# Reshaping a minibinder for ribosomal protein eL20

The surface this binder covered combined a stretch of beta strand with neighbouring helices, offering exposed backbone, hydrophobic side chains and scattered charges. It belonged to archaeal eL20, a protein of the large ribosomal subunit.

Target sequence: MKAFRASGTFRSGKRDQPFSVDIVATNQEDALERVMSNFGSKHRVRRRFVLVDEISEIDPSESSSPSVVAHFGKSTNIVNKPNNSEEE

Starting binder, 72 residues: SPFPSEEEALAELRERILLYIEAGMTSEPSANALALQLRMEGFTAEMVRKVREQFAERDRAFVQRIIERLAQ

All structures and binding outcomes here were computed, with nothing measured at the bench. In each round, a script made swaps in the template, meaning the best design so far. Residues below belong to the binder unless assigned to the target.

## Round 1: Position 30

The predicted outcome of arginine in place of Ser30 was a large loss of engagement. Serine, in helix 2, had hydrogen-bonded to the backbone and side chain of target Asp53. The variant could not be placed reliably, perhaps because arginine needed too much room.

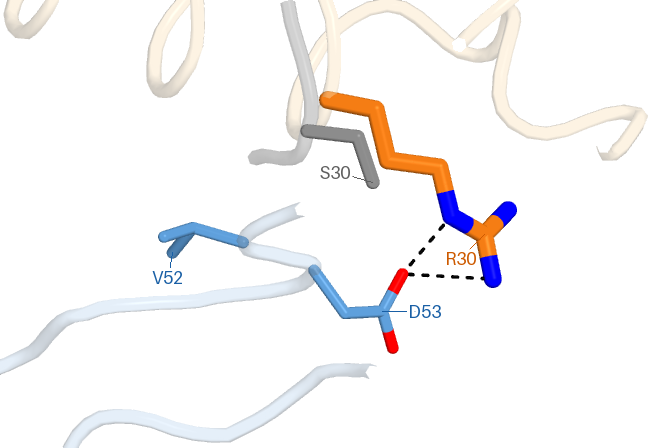
Arginine in place of Ser30 near target Val52 and Asp53, with the old side chain gray, the new one orange and target residues blue. In every panel, a dashed line is a polar contact in that particular model; only those that persist from model to model count as bonds in the text.

## Round 2: Positions 19 and 30

Arginine in place of Leu19, with alanine in place of Ser30, was likely an improvement. In helix 1, Arg19 kept leucine's contacts with target Phe49 and Leu51 and hydrogen-bonded to the backbone of target Arg48, despite their like charges. Ala30 retained only the backbone-to-backbone hydrogen bond and packing with target Asp53. Both entered the template, their contributions unseparated.

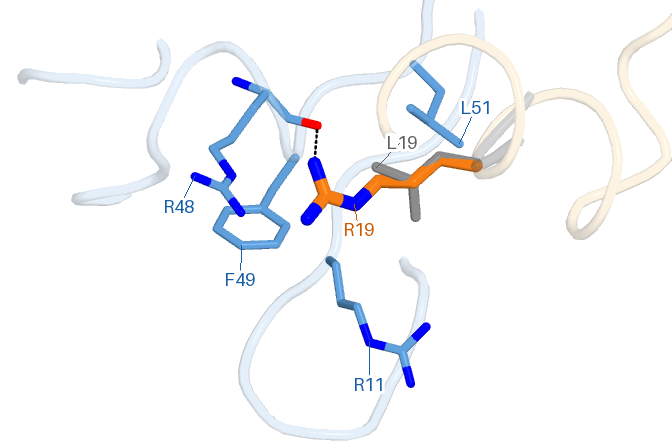
Arginine in place of Leu19, near target Arg48, Phe49 and Leu51.

## Round 3: Positions 16, 20 and 36

Think of proline in place of Arg16, isoleucine in place of Tyr20 and histidine in place of Leu36 as a steep predicted downgrade. The originals had touched the target at Arg48, Leu51, Val52 and the helix around Leu32. No dependable pose emerged; proline may have disturbed helix 1, and isoleucine lacked tyrosine's hydroxyl for bonding to target Val52.

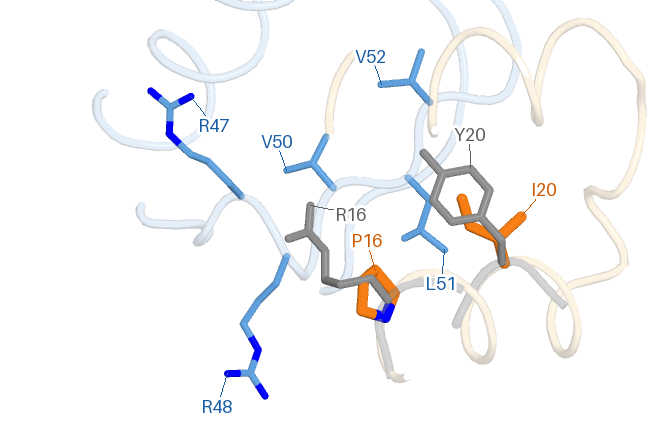
Isoleucine in place of Tyr20 and proline in place of Arg16, overlaid on the earlier pose near target Arg48 and Val52.

## Round 4: Position 37

The computed result of tyrosine in place of Gln37 was better engagement. Both side chains rested against target Met36, but Arg16 now hydrogen-bonded to the target backbone at Arg47, Arg48 and Val50. That apparently outweighed losing Arg16's packing and Glu12's salt bridge, both with target Arg48. Tyr37 joined the template.

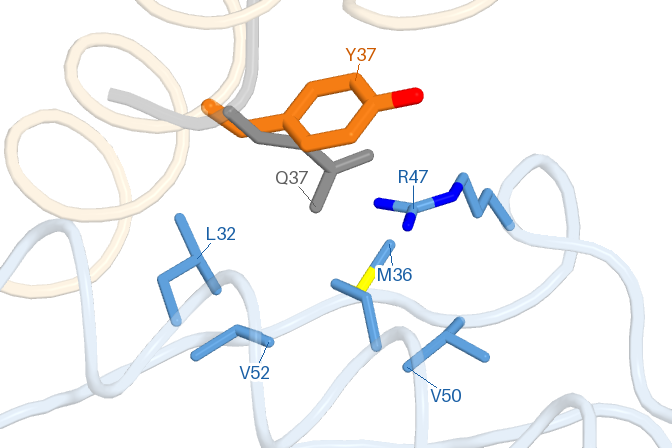
Tyrosine in place of Gln37, near target Leu32, Met36 and Arg47.

## Round 5: Positions 16, 36 and 39

Tyrosine in place of Arg16, valine in place of Leu36 and phenylalanine in place of Arg39 were likely a major setback. Arg39 had only grazed target Glu29, while Leu36 leaned on that helix. With the pose uncertain, losing Arg16's hydrogen bonds was only a plausible cause.

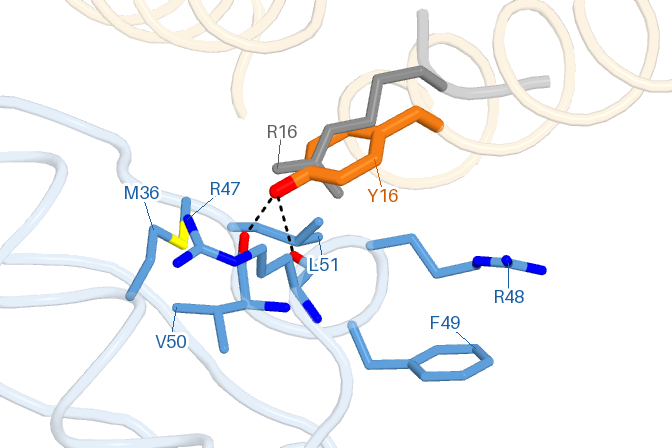
Tyrosine in place of Arg16, near target Arg47, Arg48 and Val50.

## Round 6: Positions 30, 34 and 40

Isoleucine in place of Ala30, with phenylalanine in place of both Leu34 and Met40, amounted to a severe modelled downgrade. Ala30 had adjoined target Asp53, Leu34 had brushed target Val52, and Met40 had covered target Glu29, Leu32 and Glu33. Added bulk along helix 2 may explain why no convincing complex appeared.

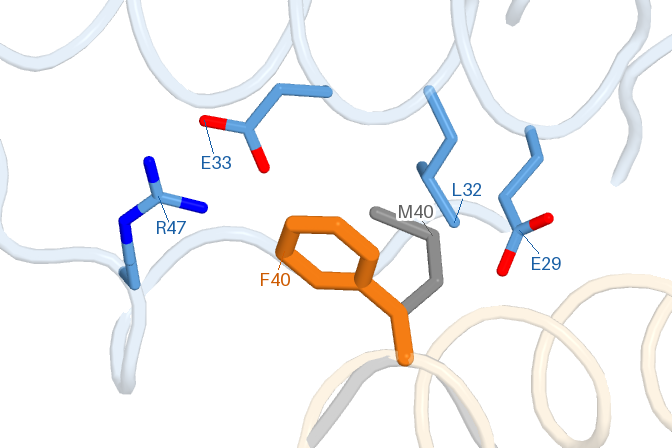
Phenylalanine in place of Met40, overlaid on the earlier pose near target Glu29, Leu32 and Glu33.

## Round 7: Positions 29 and 66

The predicted outcome of serine in place of Pro29 and valine in place of Ile66 was essentially no change. Ser29 still touched target Glu54 and added a hydrogen bond to target Asp53's backbone, while Arg19 stopped packing against target Arg48. Position 66 made no lasting contact either way. The template stood.

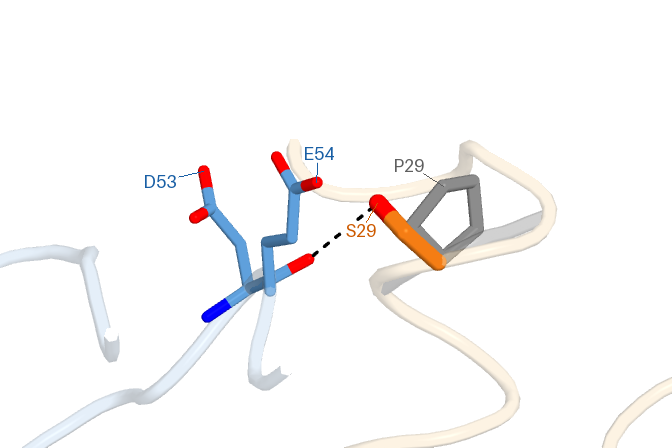
Serine in place of Pro29, near target Asp53 and Glu54.

## Round 8: Positions 16 and 33

Tryptophan in place of Arg16, with lysine in place of Ala33, was likely a large setback. No trustworthy pose remained. Tryptophan probably could not reproduce arginine's hydrogen bonds, and lysine may have overfilled alanine's spot against target Val52 and Asp53.

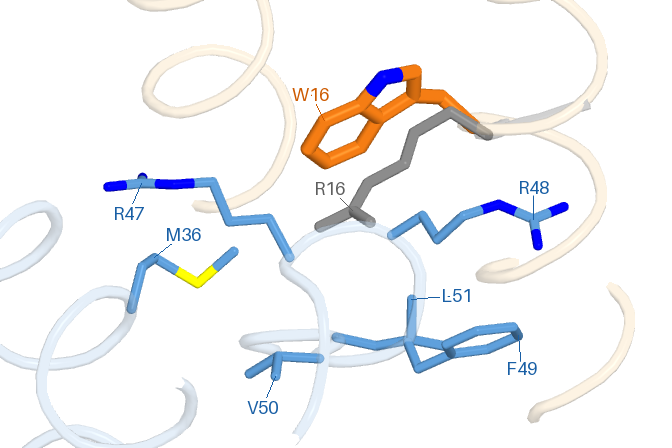
Tryptophan in place of Arg16, overlaid on the earlier pose near target Arg47, Arg48 and Val50.

## Round 9: Positions 23, 29 and 34

Consider isoleucine in place of Ala23, arginine in place of Pro29 and methionine in place of Leu34 a sharp predicted downgrade. Ile23 reached target Thr9 and Leu51, and Arg29 formed a salt bridge with target Glu54, while Met34 made no steady contact. The gains may have been outweighed by Arg16 losing its bonds to target Arg47 and Val50.

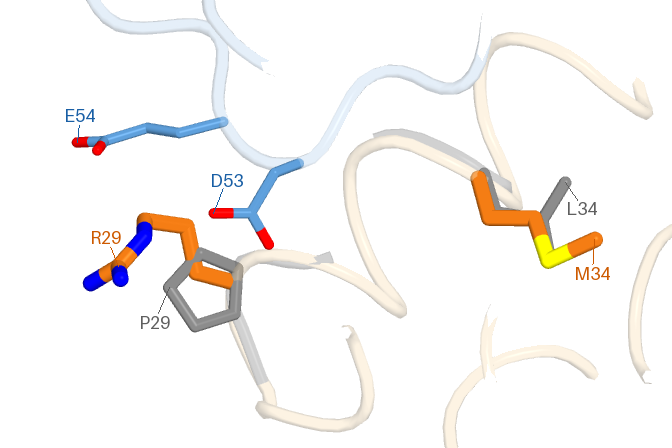
Arginine in place of Pro29 and methionine in place of Leu34, with target Asp53 and Glu54.

## Round 10: Positions 16, 23 and 25

The computed effect of alanine in place of Arg16, histidine in place of Ala23 and glutamine in place of Met25 was a heavy loss. His23 gained a hydrogen bond to target Asp16, but Ala16 made none of arginine's contacts. In the loop, Gln25 gave up methionine's packing against target Gly8 and Thr9.

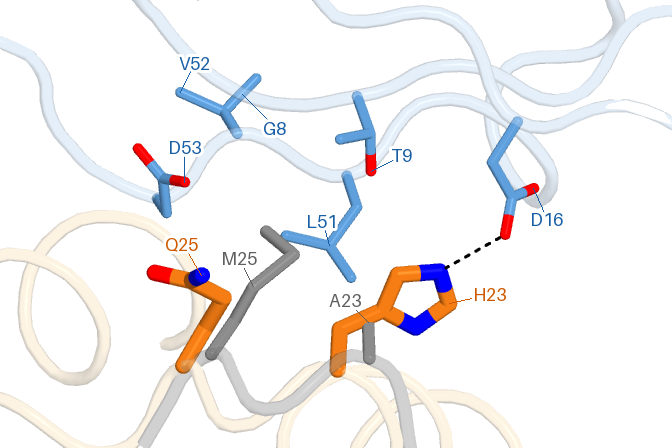
Glutamine in place of Met25 and histidine in place of Ala23, near target Thr9, Asp16 and Leu51.

## Round 11: Positions 19, 25 and 36

Methionine in place of Arg19, alanine in place of Met25 and phenylalanine in place of Leu36 were likely a serious setback. The binder shifted, positions 16 and 19 lost their bonds to the target backbone, and Ala25 touched only target Asp53. Glu12's restored salt bridge with target Arg48 evidently did not compensate.

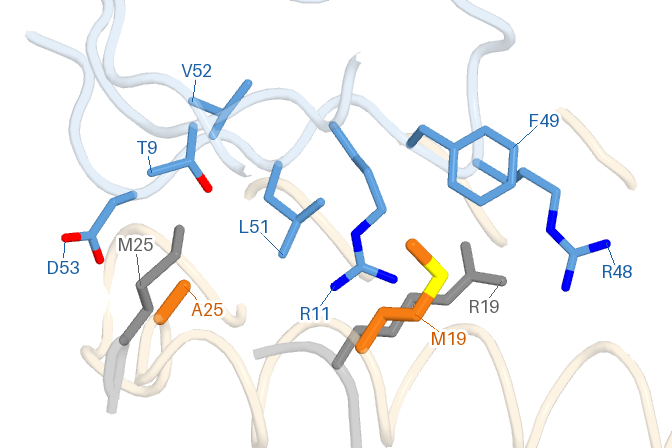
Methionine in place of Arg19 and alanine in place of Met25, near target Arg48, Phe49 and Asp53.

## Round 12: Position 39

Think of glutamine in place of Arg39 as neutral for predicted binding. A glancing contact with target Glu29 disappeared, and Glu41 gained a salt bridge with target Arg47. The template kept Arg39.

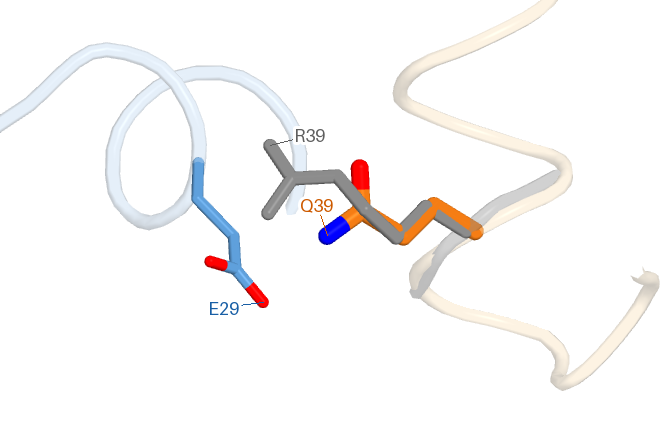
Glutamine in place of Arg39, near target Glu29.

## Round 13: Position 29

The modelled outcome of phenylalanine in place of Pro29 was a large loss. Both rings lay against target Glu54. Ala33 lost touch with target Asp53 and Tyr37 reached target Leu32, small changes that did not explain the drop.

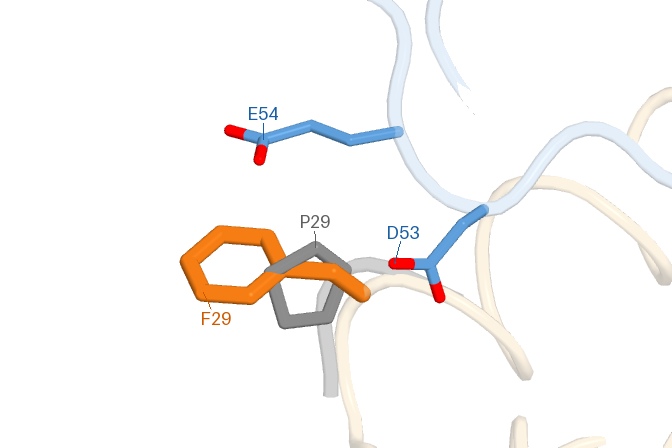
Phenylalanine in place of Pro29, near target Asp53 and Glu54.

## Round 14: Positions 23, 29 and 52

Lysine in place of Ala23, asparagine in place of Pro29 and tyrosine in place of Arg52 were likely an improvement. Alanine had hardly reached target Leu51; Lys23 packed there and formed a salt bridge with target Asp16. Asn29 still touched target Glu54, and Tyr52 made no steady contact. The charge pair was a plausible cause, though never tested alone. All three entered the template.

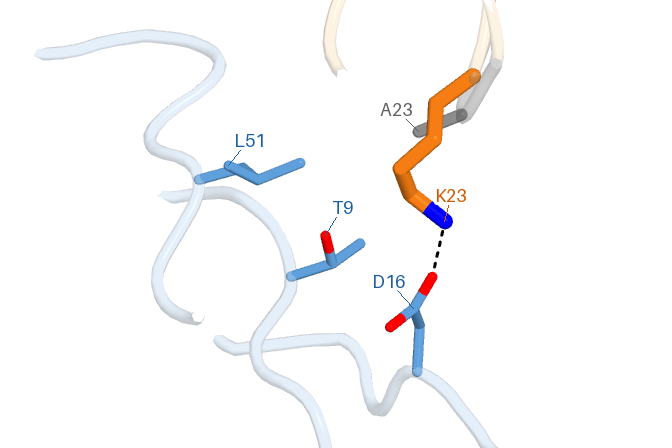
Lysine in place of Ala23, near target Thr9, Asp16 and Leu51.

## Round 15: Positions 16 and 27

Leucine in place of Arg16, with proline in place of Ser27, came out as a deep predicted downgrade. The binder's placement became uncertain. Leucine offered no side-chain hydrogen bonds, and proline may have strained the loop where serine had skimmed target Asp53.

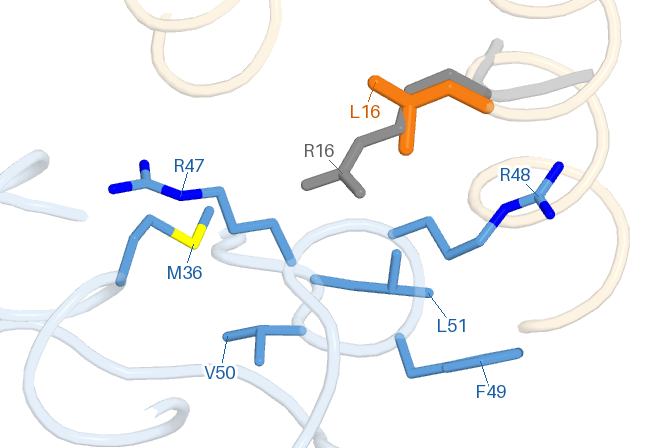
Leucine in place of Arg16, near target Arg47, Arg48 and Val50.

## Round 16: Position 33

The computed result of leucine in place of Ala33 was much poorer engagement. Beyond alanine's contact with target Val52, leucine reached target Gln28, Glu54 and Ile55. Yet Ala30 lost its backbone bond to target Asp53, suggesting that the extra bulk wedged helix 2 away from the strand.

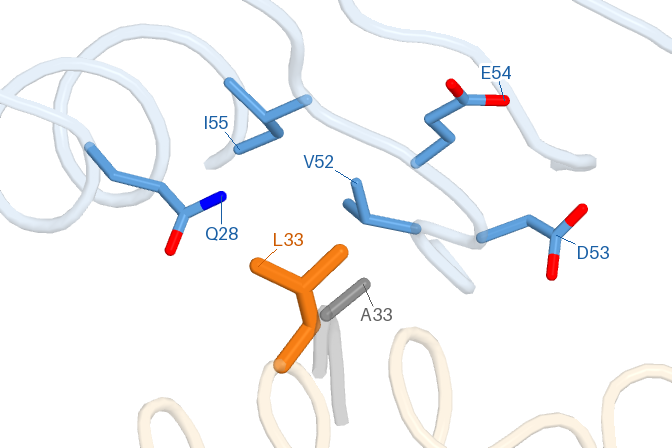
Leucine in place of Ala33, near target Gln28, Val52 and Ile55.

## Round 17: Position 25

Phenylalanine in place of Met25 was likely a wash. The ring kept methionine's contacts with target Leu51 and Asp53 and added target Gly8 and Thr9, without evident benefit. Met25 stayed.

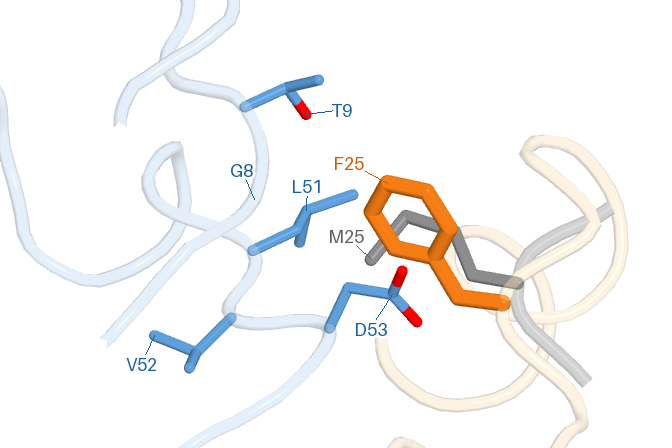
Phenylalanine in place of Met25, near target Gly8, Thr9, Leu51 and Asp53.

## Round 18: Position 37

Think of glutamate in place of Tyr37 as a major downgrade to predicted binding. Glu37 still touched target Met36, but Arg16 lost its bonds to target Arg48 and Val50. Together with round 4, this suggested that tyrosine helped position Arg16.

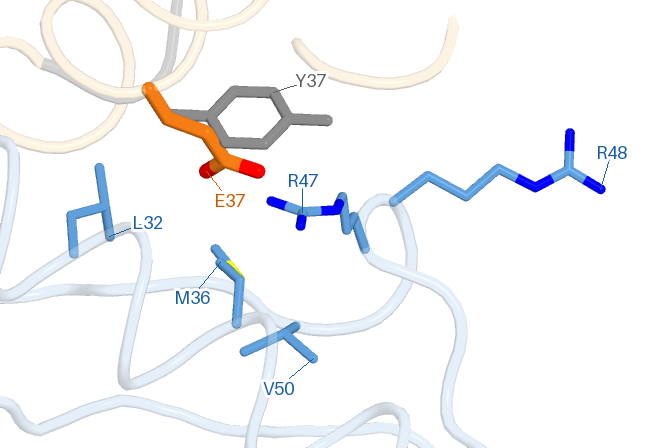
Glutamate in place of Tyr37, near target Met36, Arg48 and Val50.

## What eL20 wants from a binder

The best design came from round 14 and was predicted to engage far better than the start. It carried Arg19, Lys23, Asn29, Ala30, Tyr37 and Tyr52, with a confidently modelled interface.

Final sequence: SPFPSEEEALAELRERILRYIEKGMTSENAANALALYLRMEGFTAEMVRKVYEQFAERDRAFVQRIIERLAQ

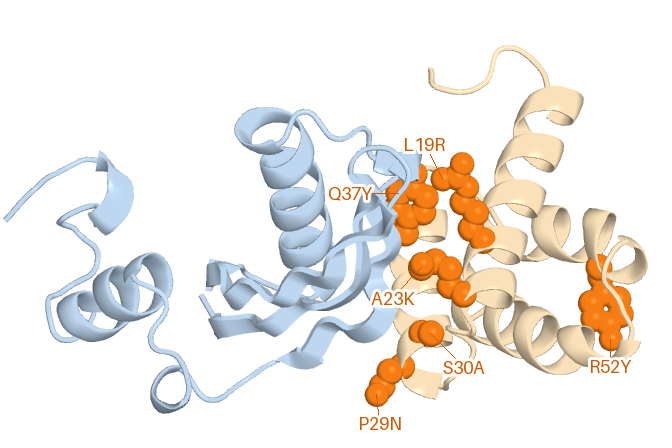
The final complex, with the target pale blue, the binder pale orange and side chains that differ from the start as orange spheres.

The predictions favored hydrogen bonds to the target's exposed backbone from Arg47 to Asp53, supplied by the binder's Arg16, Arg19 and Tyr20 and the backbone of Ala30. Around these, they favored tyrosine at 37, lysine at 23 facing target Asp16, and small residues at 30 and 33. Methionine or phenylalanine suited position 25, while Leu36 and Met40 covered the target's helix and Glu41 paired with target Arg47.

They disfavored arginine at 30, leucine at 33, phenylalanine at 29 and glutamate at 37. Every variant replacing Arg16 also fared far worse, although each carried other swaps. In these models, extra side-chain contacts were a poor trade for Arg16's hydrogen bonds or the backbone pairing at position 30.